# Reshaping a nanobody against the toxin RelE

Our target was the toxin RelE: MDYKIKFLKNVTEKDLPSLPIKIESRVNKAIQERLTVDPVNLGEPLYHSFKGFRRLRVGDYRIMYCADTTKHEVTIVTIGHRDTIYEKALKVLKNHVFQ

The starting nanobody, numbered sequentially along its chain, was: EVQLVESGGGLVQPGGSLTLSCAASGSISVINIMAWYRQAPGKKRELVAGIKRAGGTIYMDSVKGRFTISRDNAKNSVYLQMNSLRAEDTAVYYCAANIVDREGTFGEYWGQGTLVTVSS

Here is the predicted structure of the unmutated complex.
């Protein structure tokens, strides 16, 4: 069973619209072809402040996500340039109250 | 439940024009990129043109200046105006879209294809 891909609202409303079309196309393809199939092994785990999250590289851009292997769901948390992705991710996670 | 349906393919002489149309229907929240691909016999499928929701576009080099992609977001539709057609444009043309459905699920969707034949 392939993983379902869910986007946080900021990804749909802010991150994807801000990308150049060539980058957005490559990002969409990476999500569809890699994260639906094997999100645990095809992305790199993150540590410390981002423990439990993973990243996938697309050129100079990063897709930050988490995978729920029980529900077979991947949640895309944010997408951005390598230089700014972690600052963006902290803002996104601060606004999402996790228990 | 999301479907893409293409139309507008057919037989045309070299130098002629065709307009391809594609409409998306079903449980749609947002359509991101819409695109046209084509596949000629014995060749790999290739991106012809793509368009973002806000109108940014990309074209393969061989169609620049001859083809124009456009979209109507209110109708969930994308169009490909093909002018100055050549024999090498002969292919099955596929509509594709990246769609977030009303459950929030992201996916890539494809139509069944429409044949364009450019021949004397």
């Amino acid at each position: 069973m392939d993983y379902k891909i869910k986007f946080l609202k900021n990804v749909t409303e802010k991150d994807l619209p801000s990308l150049p079309i060539k980058i957005e196309s490559r990002v969409n393809k990476a999500i569809q072809e890699r994260l639906t199939v094997d999100p645990v092994n095809l992305g790199e785990p993150l540590y410390h402040s981002f423990k439990g999250f993973r990243r996938l590289r697309v050129g100079d851009y990063r897709i930050m996500y988490c995978a729920d292997t029980t529900k077979h769901e991947v949640t895309i948390v944010t997408i951005g340039h390598r230089d700014t992705i972690y600052e963006k991710a902290l803002k996104v996670l601060k606004n999402h109250v996790f228990q | 439940e999301v479907q893409l349906v293409e139309s507008g393919g057919g037989l045309v002489q070299p130098g002629g024009s065709l307009t391809l149309s594609c409409a998306a229907s079903g449980s749609i929240s947002v359509i991101n990129i819409m695109a046209w691909y084509r596949q000629a016999p014995g060749k790999k499928r290739e991106l012809v043109a793509g368009i973002k929701r806000a109108g940014g576009t990309i074209y393969m080099d061989s169609v620049k200046g001859r083809f124009t992609i456009s979209r109507d977001n209110a109708k969930n539709s994308v169009y490909l105006q093909m002018n100055s057609l050549r024999a090498e444009d002969t292919a099955v043309y596929y509509c594709a879209a990246n769609i977030v459905d009303r459950e929030g699920t992201f996916g890539e969707y494809w139509g069944q294809g429409t044949l364009v034949t450019v021949s004397s």

Every structure and every verdict on binding here was a computed prediction, not a measurement.

## Round 1: F106L

We began in CDR3 with F106L, which was predicted to bind far worse. The nanobody's Phe106 had nestled against RelE's Ile5, Phe7, Asn28 and Ile31, with a main-chain hydrogen bond to Ile5. With leucine, the complex could not be modelled reliably. Leucine is hydrophobic too, so the ring's size and flat shape probably mattered. The starting design remained our template, the best so far.

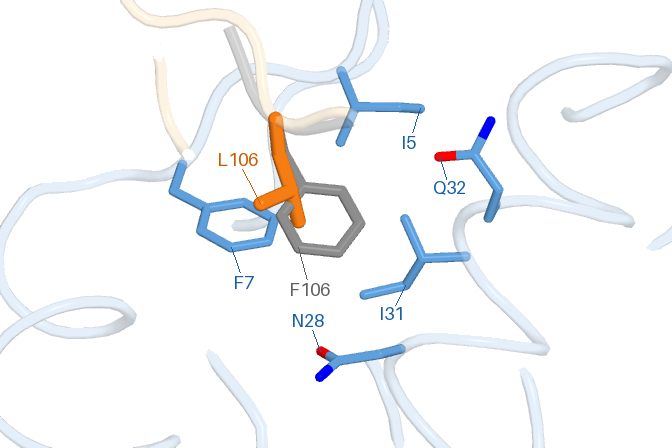
F106L overlaid on the earlier pose, with the old side chain gray, the new one orange, and RelE's Ile5, Phe7, Asn28, Ile31 and Gln32 blue. The close-ups each come from a single predicted structure, whose polar contacts are dashed; the description keeps to bonds found in a majority of the models.

## Round 2: G104E

G104E, in the same loop, ranked about level with the template. Glycine had only grazed RelE's strand from Ile5 to Phe7, whereas glutamate formed a hydrogen bond with Phe7. Notice, though, that this bond joined the two backbones and made no use of the new charge. The mutation was not kept.

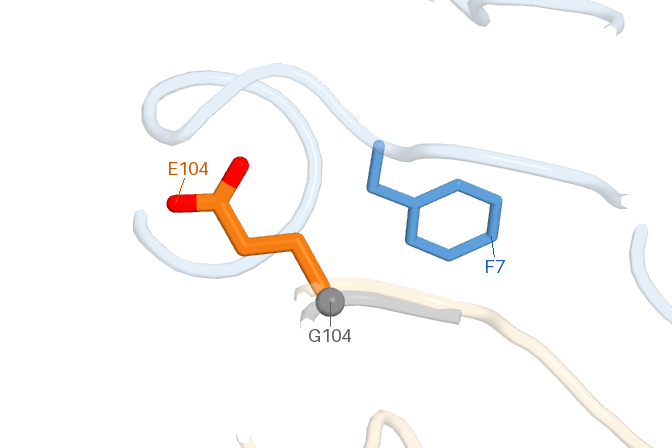
G104E beside RelE's Phe7.

## Round 3: K52M, E103Y and G107Y

Next came K52M in CDR2 with E103Y and G107Y in CDR3, a set strongly disfavored by the calculation. Lys52 had formed a salt bridge with RelE's Glu24, leaned on its Ile21, and hydrogen-bonded to its backbone at Pro17 and Leu19. Glu103 had a backbone hydrogen bond to the target's Lys6, while Gly107 just brushed its Gln32.

No trustworthy pose emerged. Lost polar contacts or added bulk could have been responsible, but we could not single out one mutation, and all were dropped.

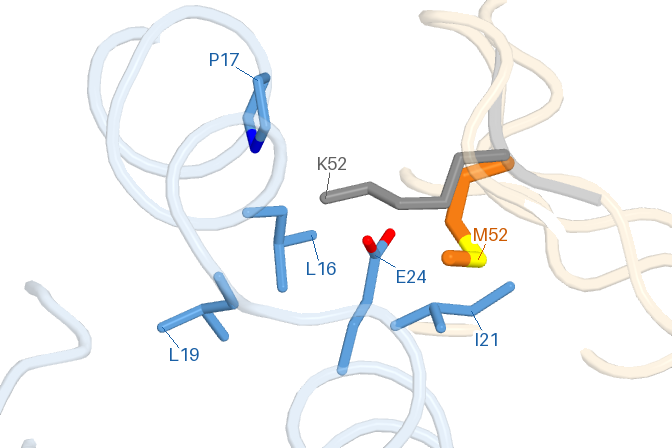
K52M overlaid on the earlier pose, near RelE's Leu16, Pro17, Leu19, Ile21 and Glu24.

## Round 4: G56D

G56D, in CDR2, outperformed the template in silico. Both glycine and aspartate made only glancing contact with RelE's Ile21, so the contacts did not explain the gain. Asp56 was carried forward.

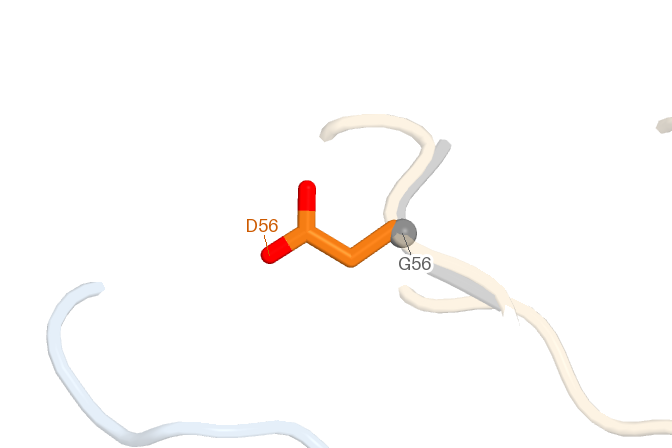
G56D, with no RelE residue near enough to be drawn.

## Round 5: E108R

The CDR3 charge reversal E108R ranked far worse. In the current template, Glu108 formed a salt bridge with RelE's Lys29 and lay against its Gln32, to which it also made a backbone hydrogen bond. The arginine variant had no dependable pose, plausibly because one positive charge would now face another. Glutamate stayed.

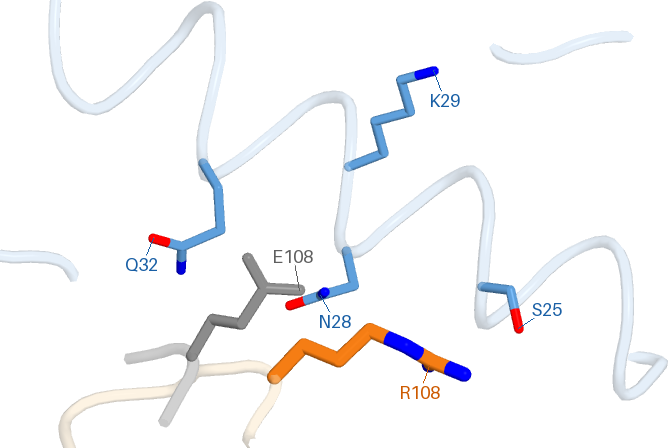
E108R near RelE's Ser25, Asn28, Lys29 and Gln32.

## Round 6: V30Q

Over in CDR1, V30Q was expected neither to help nor to hurt. Valine had rested on RelE's Thr12, and glutamine hardly reached it, suggesting that this contact contributed little. The template kept Val30.

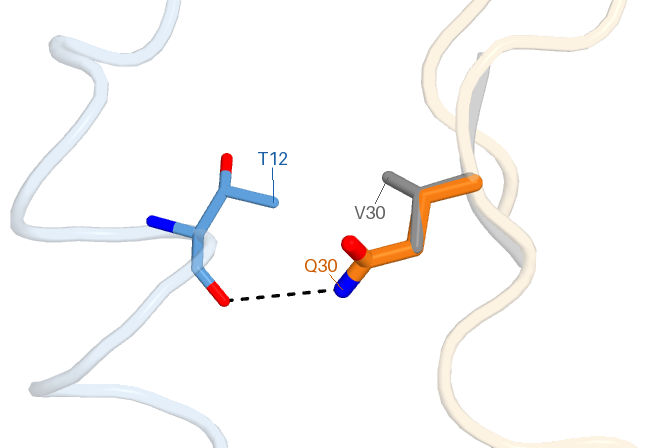
V30Q beside RelE's Thr12.

## Round 7: F106L

F106L returned, now alongside Asp56, and was again heavily disfavored by the calculation. Without the ring spanning RelE's strand at Ile5 and Phe7 and its helix at Asn28 and Ile31, the nanobody could not be placed with confidence. Phe106 was retained.

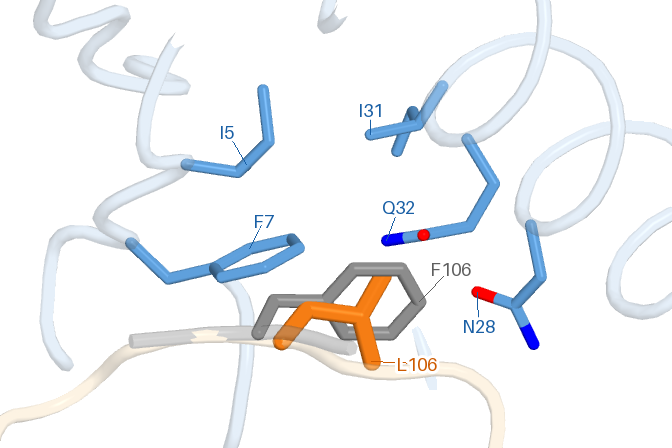
F106L among RelE's Ile5, Phe7, Asn28, Ile31 and Gln32.

## Round 8: N98T

N98T, in CDR3, underperformed in silico and was discarded. Like asparagine, threonine sat against RelE's Asn28 and hydrogen-bonded to it, so the contacts left the loss unexplained. Perhaps the shorter, branched side chain made the same interactions with poorer geometry.

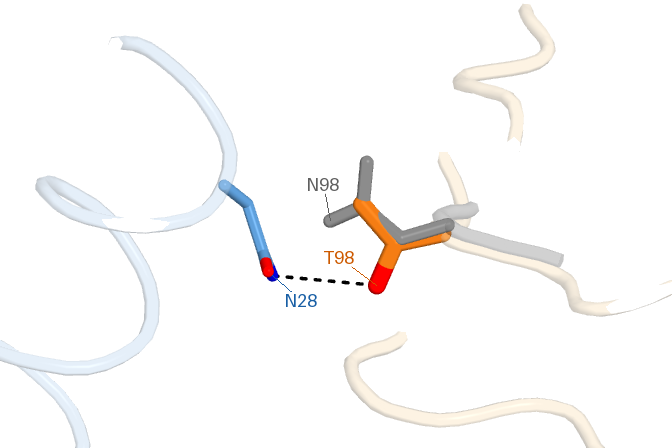
N98T beside RelE's Asn28.

## Round 9: E108L

E108L was predicted to bind worse. Leucine preserved the packing and backbone hydrogen bond with RelE's Gln32 but lost the salt bridge to its Lys29. A new main-chain bond between the nanobody's Gly104 and the target's Phe7 evidently did not compensate.

Consider the order at this CDR3 position: negative ranked best, neutral worse, and positive far worse. That pointed to a useful charge pair, and Glu108 remained.

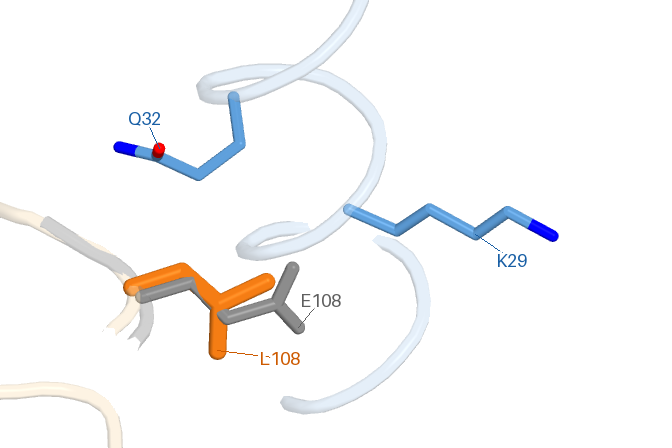
E108L with RelE's Lys29 and Gln32.

## Round 10: K52N

Back in CDR2, K52N was favored by the calculation and entered the template. Asparagine gave up lysine's bonds to the RelE backbone, kept the contact with its Ile21, and replaced the salt bridge to its Glu24 with a hydrogen bond.

Why might that trade pay? The nanobody's Asp56 now settled against Ile21, and its Gly104 gained the main-chain bond to RelE's Phe7. A shorter polar residue may have allowed a closer overall fit.

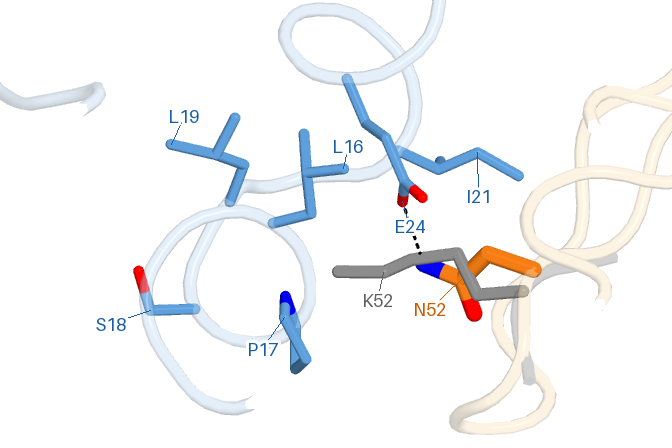
K52N near RelE's Leu16, Pro17, Ser18, Leu19, Ile21 and Glu24.

## Round 11: N32E, I51M and N52Y

N32E in CDR1, combined with I51M and N52Y in CDR2, ranked far worse and was set aside. Asn32 had skimmed RelE's Phe7, Leu16 and Glu24, Ile51 had grazed its Ile21, and Asn52 had held the hydrogen bond to Glu24. The variant gave no reliable complex. Glutamate might have repelled Glu24, or tyrosine might have been too large, but this round could not separate the causes.

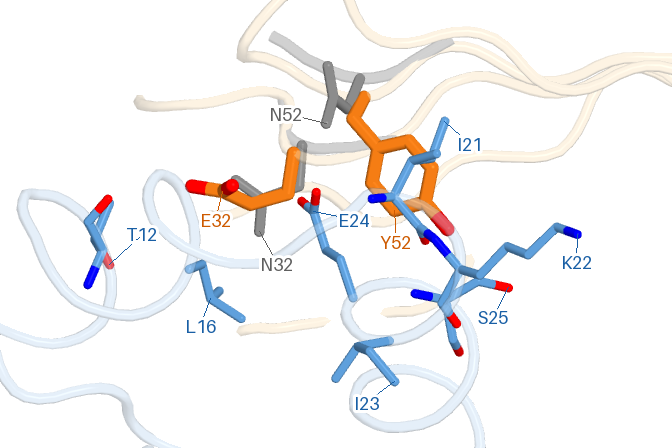
N52Y and N32E overlaid on the earlier pose, near RelE's Thr12, Leu16 and Ile21 through Ser25.

## Round 12: V30I, T57I and G107R

V30I, T57I and G107R, one in each CDR, were together expected to hurt considerably. Yet the nanobody's residue 30 still rested on RelE's Thr12, and residues 57 and 107 still only brushed the target's Ile21 and Gln32, respectively. The contacts offered no explanation, and none of the mutations went forward.

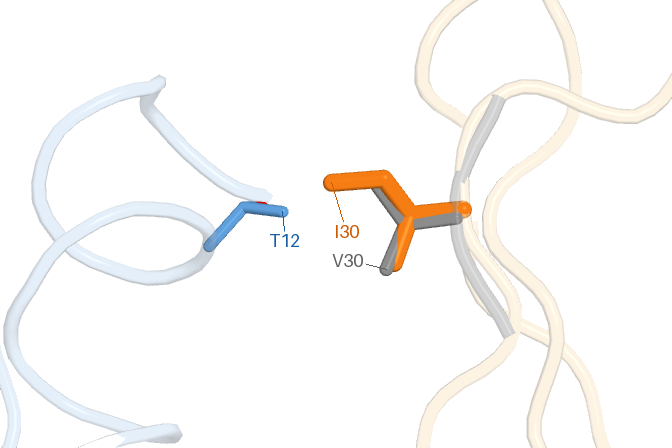
V30I beside RelE's Thr12.

## Round 13: N32L

N32L, in CDR1, was predicted to bind better. Where asparagine had made only faint contacts, leucine packed against RelE's Leu16. Pairing these hydrophobic side chains probably shielded nonpolar surface from water. Leu32 joined the template.

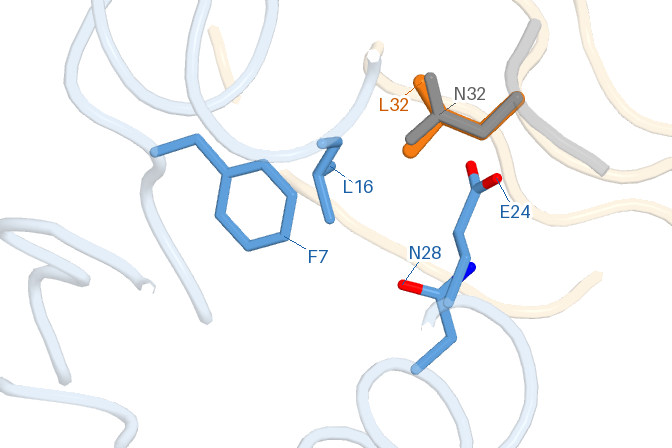
N32L among RelE's Phe7, Leu16, Glu24 and Asn28.

## Round 14: T105V

In CDR3, T105V left the ranking essentially unchanged and was not adopted. Swapping a hydroxyl for a methyl removed the hydrogen bond to RelE's Lys6 while preserving contact with its Lys4. Apparently that bond was dispensable.

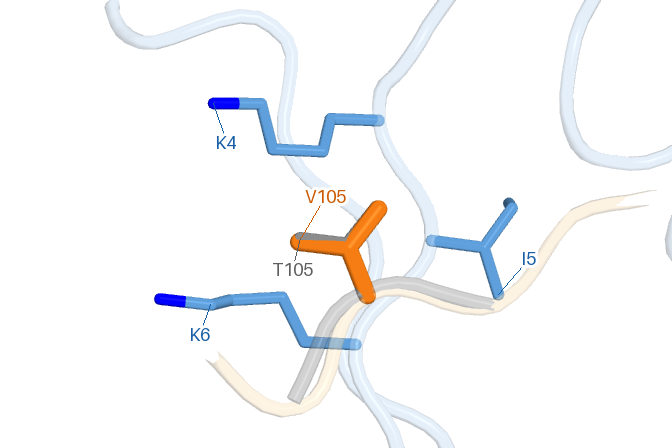
T105V beside RelE's Lys4, Ile5 and Lys6.

## Round 15: S29Y, A54K and T105V

S29Y in CDR1, A54K in CDR2 and T105V together outperformed the template in silico, and all were kept. Neither Ser29 nor Ala54 had touched RelE consistently. Now Tyr29 lay against the target's Thr12 and Glu13 and hydrogen-bonded to Glu13, while Lys54 bonded to the backbone of its Pro17. The nanobody's Arg53 also came to rest on that proline, and Val105 leaned on RelE's Lys4 and Lys6.

Since T105V alone had been neutral, the gain plausibly came from the longer reach at 29, 54 or both, though neither was tested alone.

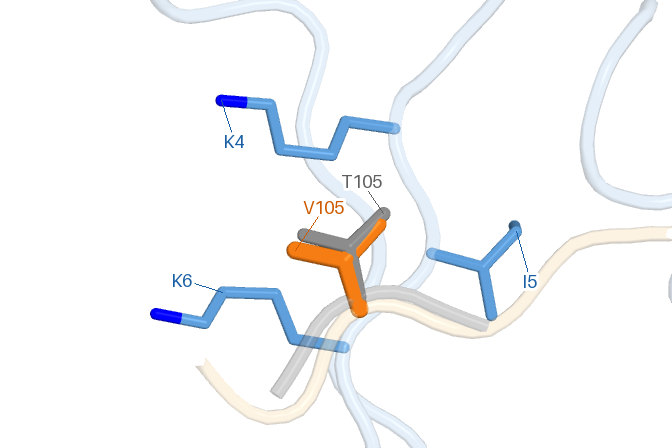
T105V in the combined variant, with RelE's Lys4, Ile5 and Lys6.

## Round 16: N52V

N52V was predicted to bind far worse. Valine still touched RelE's Ile21 but could not hydrogen-bond to its Glu24, and the nanobody's Asp56 lost its packing against Ile21. This suggested that CDR2 needed a polar partner for Glu24, and Asn52 stayed.

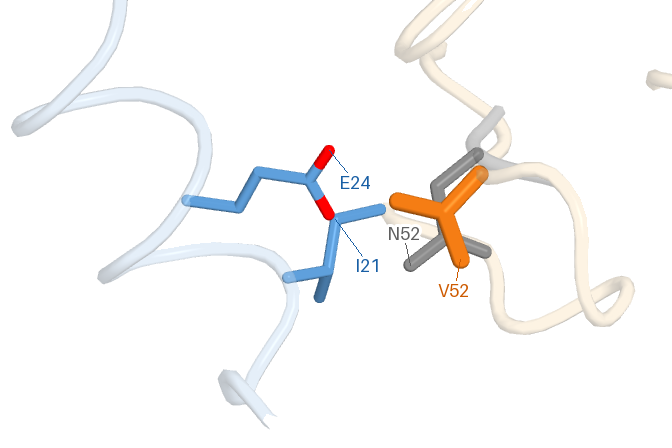
N52V with RelE's Ile21 and Glu24.

## What RelE asked of a binder

The best design carried S29Y, N32L, K52N, A54K, G56D and T105V. It ranked far better than the start, and its interface was predicted with confidence.

Its sequence was: EVQLVESGGGLVQPGGSLTLSCAASGSIYVILIMAWYRQAPGKKRELVAGINRKGDTIYMDSVKGRFTISRDNAKNSVYLQMNSLRAEDTAVYYCAANIVDREGVFGEYWGQGTLVTVSS

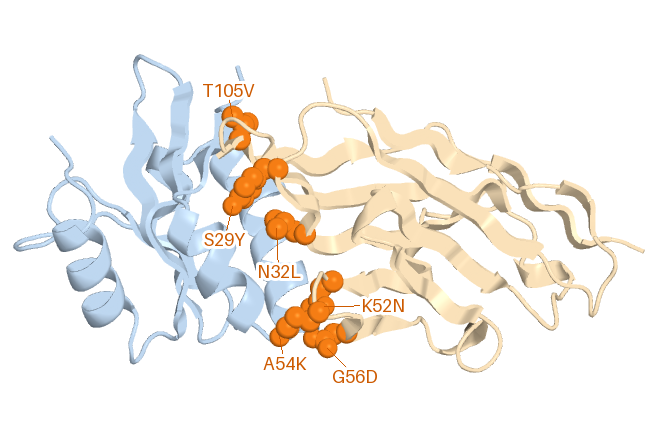
The final complex, with RelE pale blue, the nanobody pale orange, and side chains that differ from the start as orange spheres.

So what did the predictions favor? In CDR3, they favored an aromatic Phe106 bridging RelE's strand and helix, an acidic Glu108 opposite its Lys29, and asparagine over threonine at 98. Along the target's strand, the loop made backbone hydrogen bonds, and positions 104 and 105 tolerated the changes tried.

In CDR2, they favored a compact, polar Asn52 facing RelE's Glu24, with Asp56 beside its Ile21. In CDR1, they favored a hydrophobic Leu32 against its Leu16. Tyr29 and Lys54 extended the interface, though their support came only from a combined round. The nanobody's Ile33, Ile58 and Val100 also supplied packing but were never varied.

The changes to avoid, by these predictions, were trading the ring at 106 for leucine, removing or reversing the charge at 108, and making 52 nonpolar. Bulky replacements for Gly107 also deserved caution, although they appeared only alongside other mutations.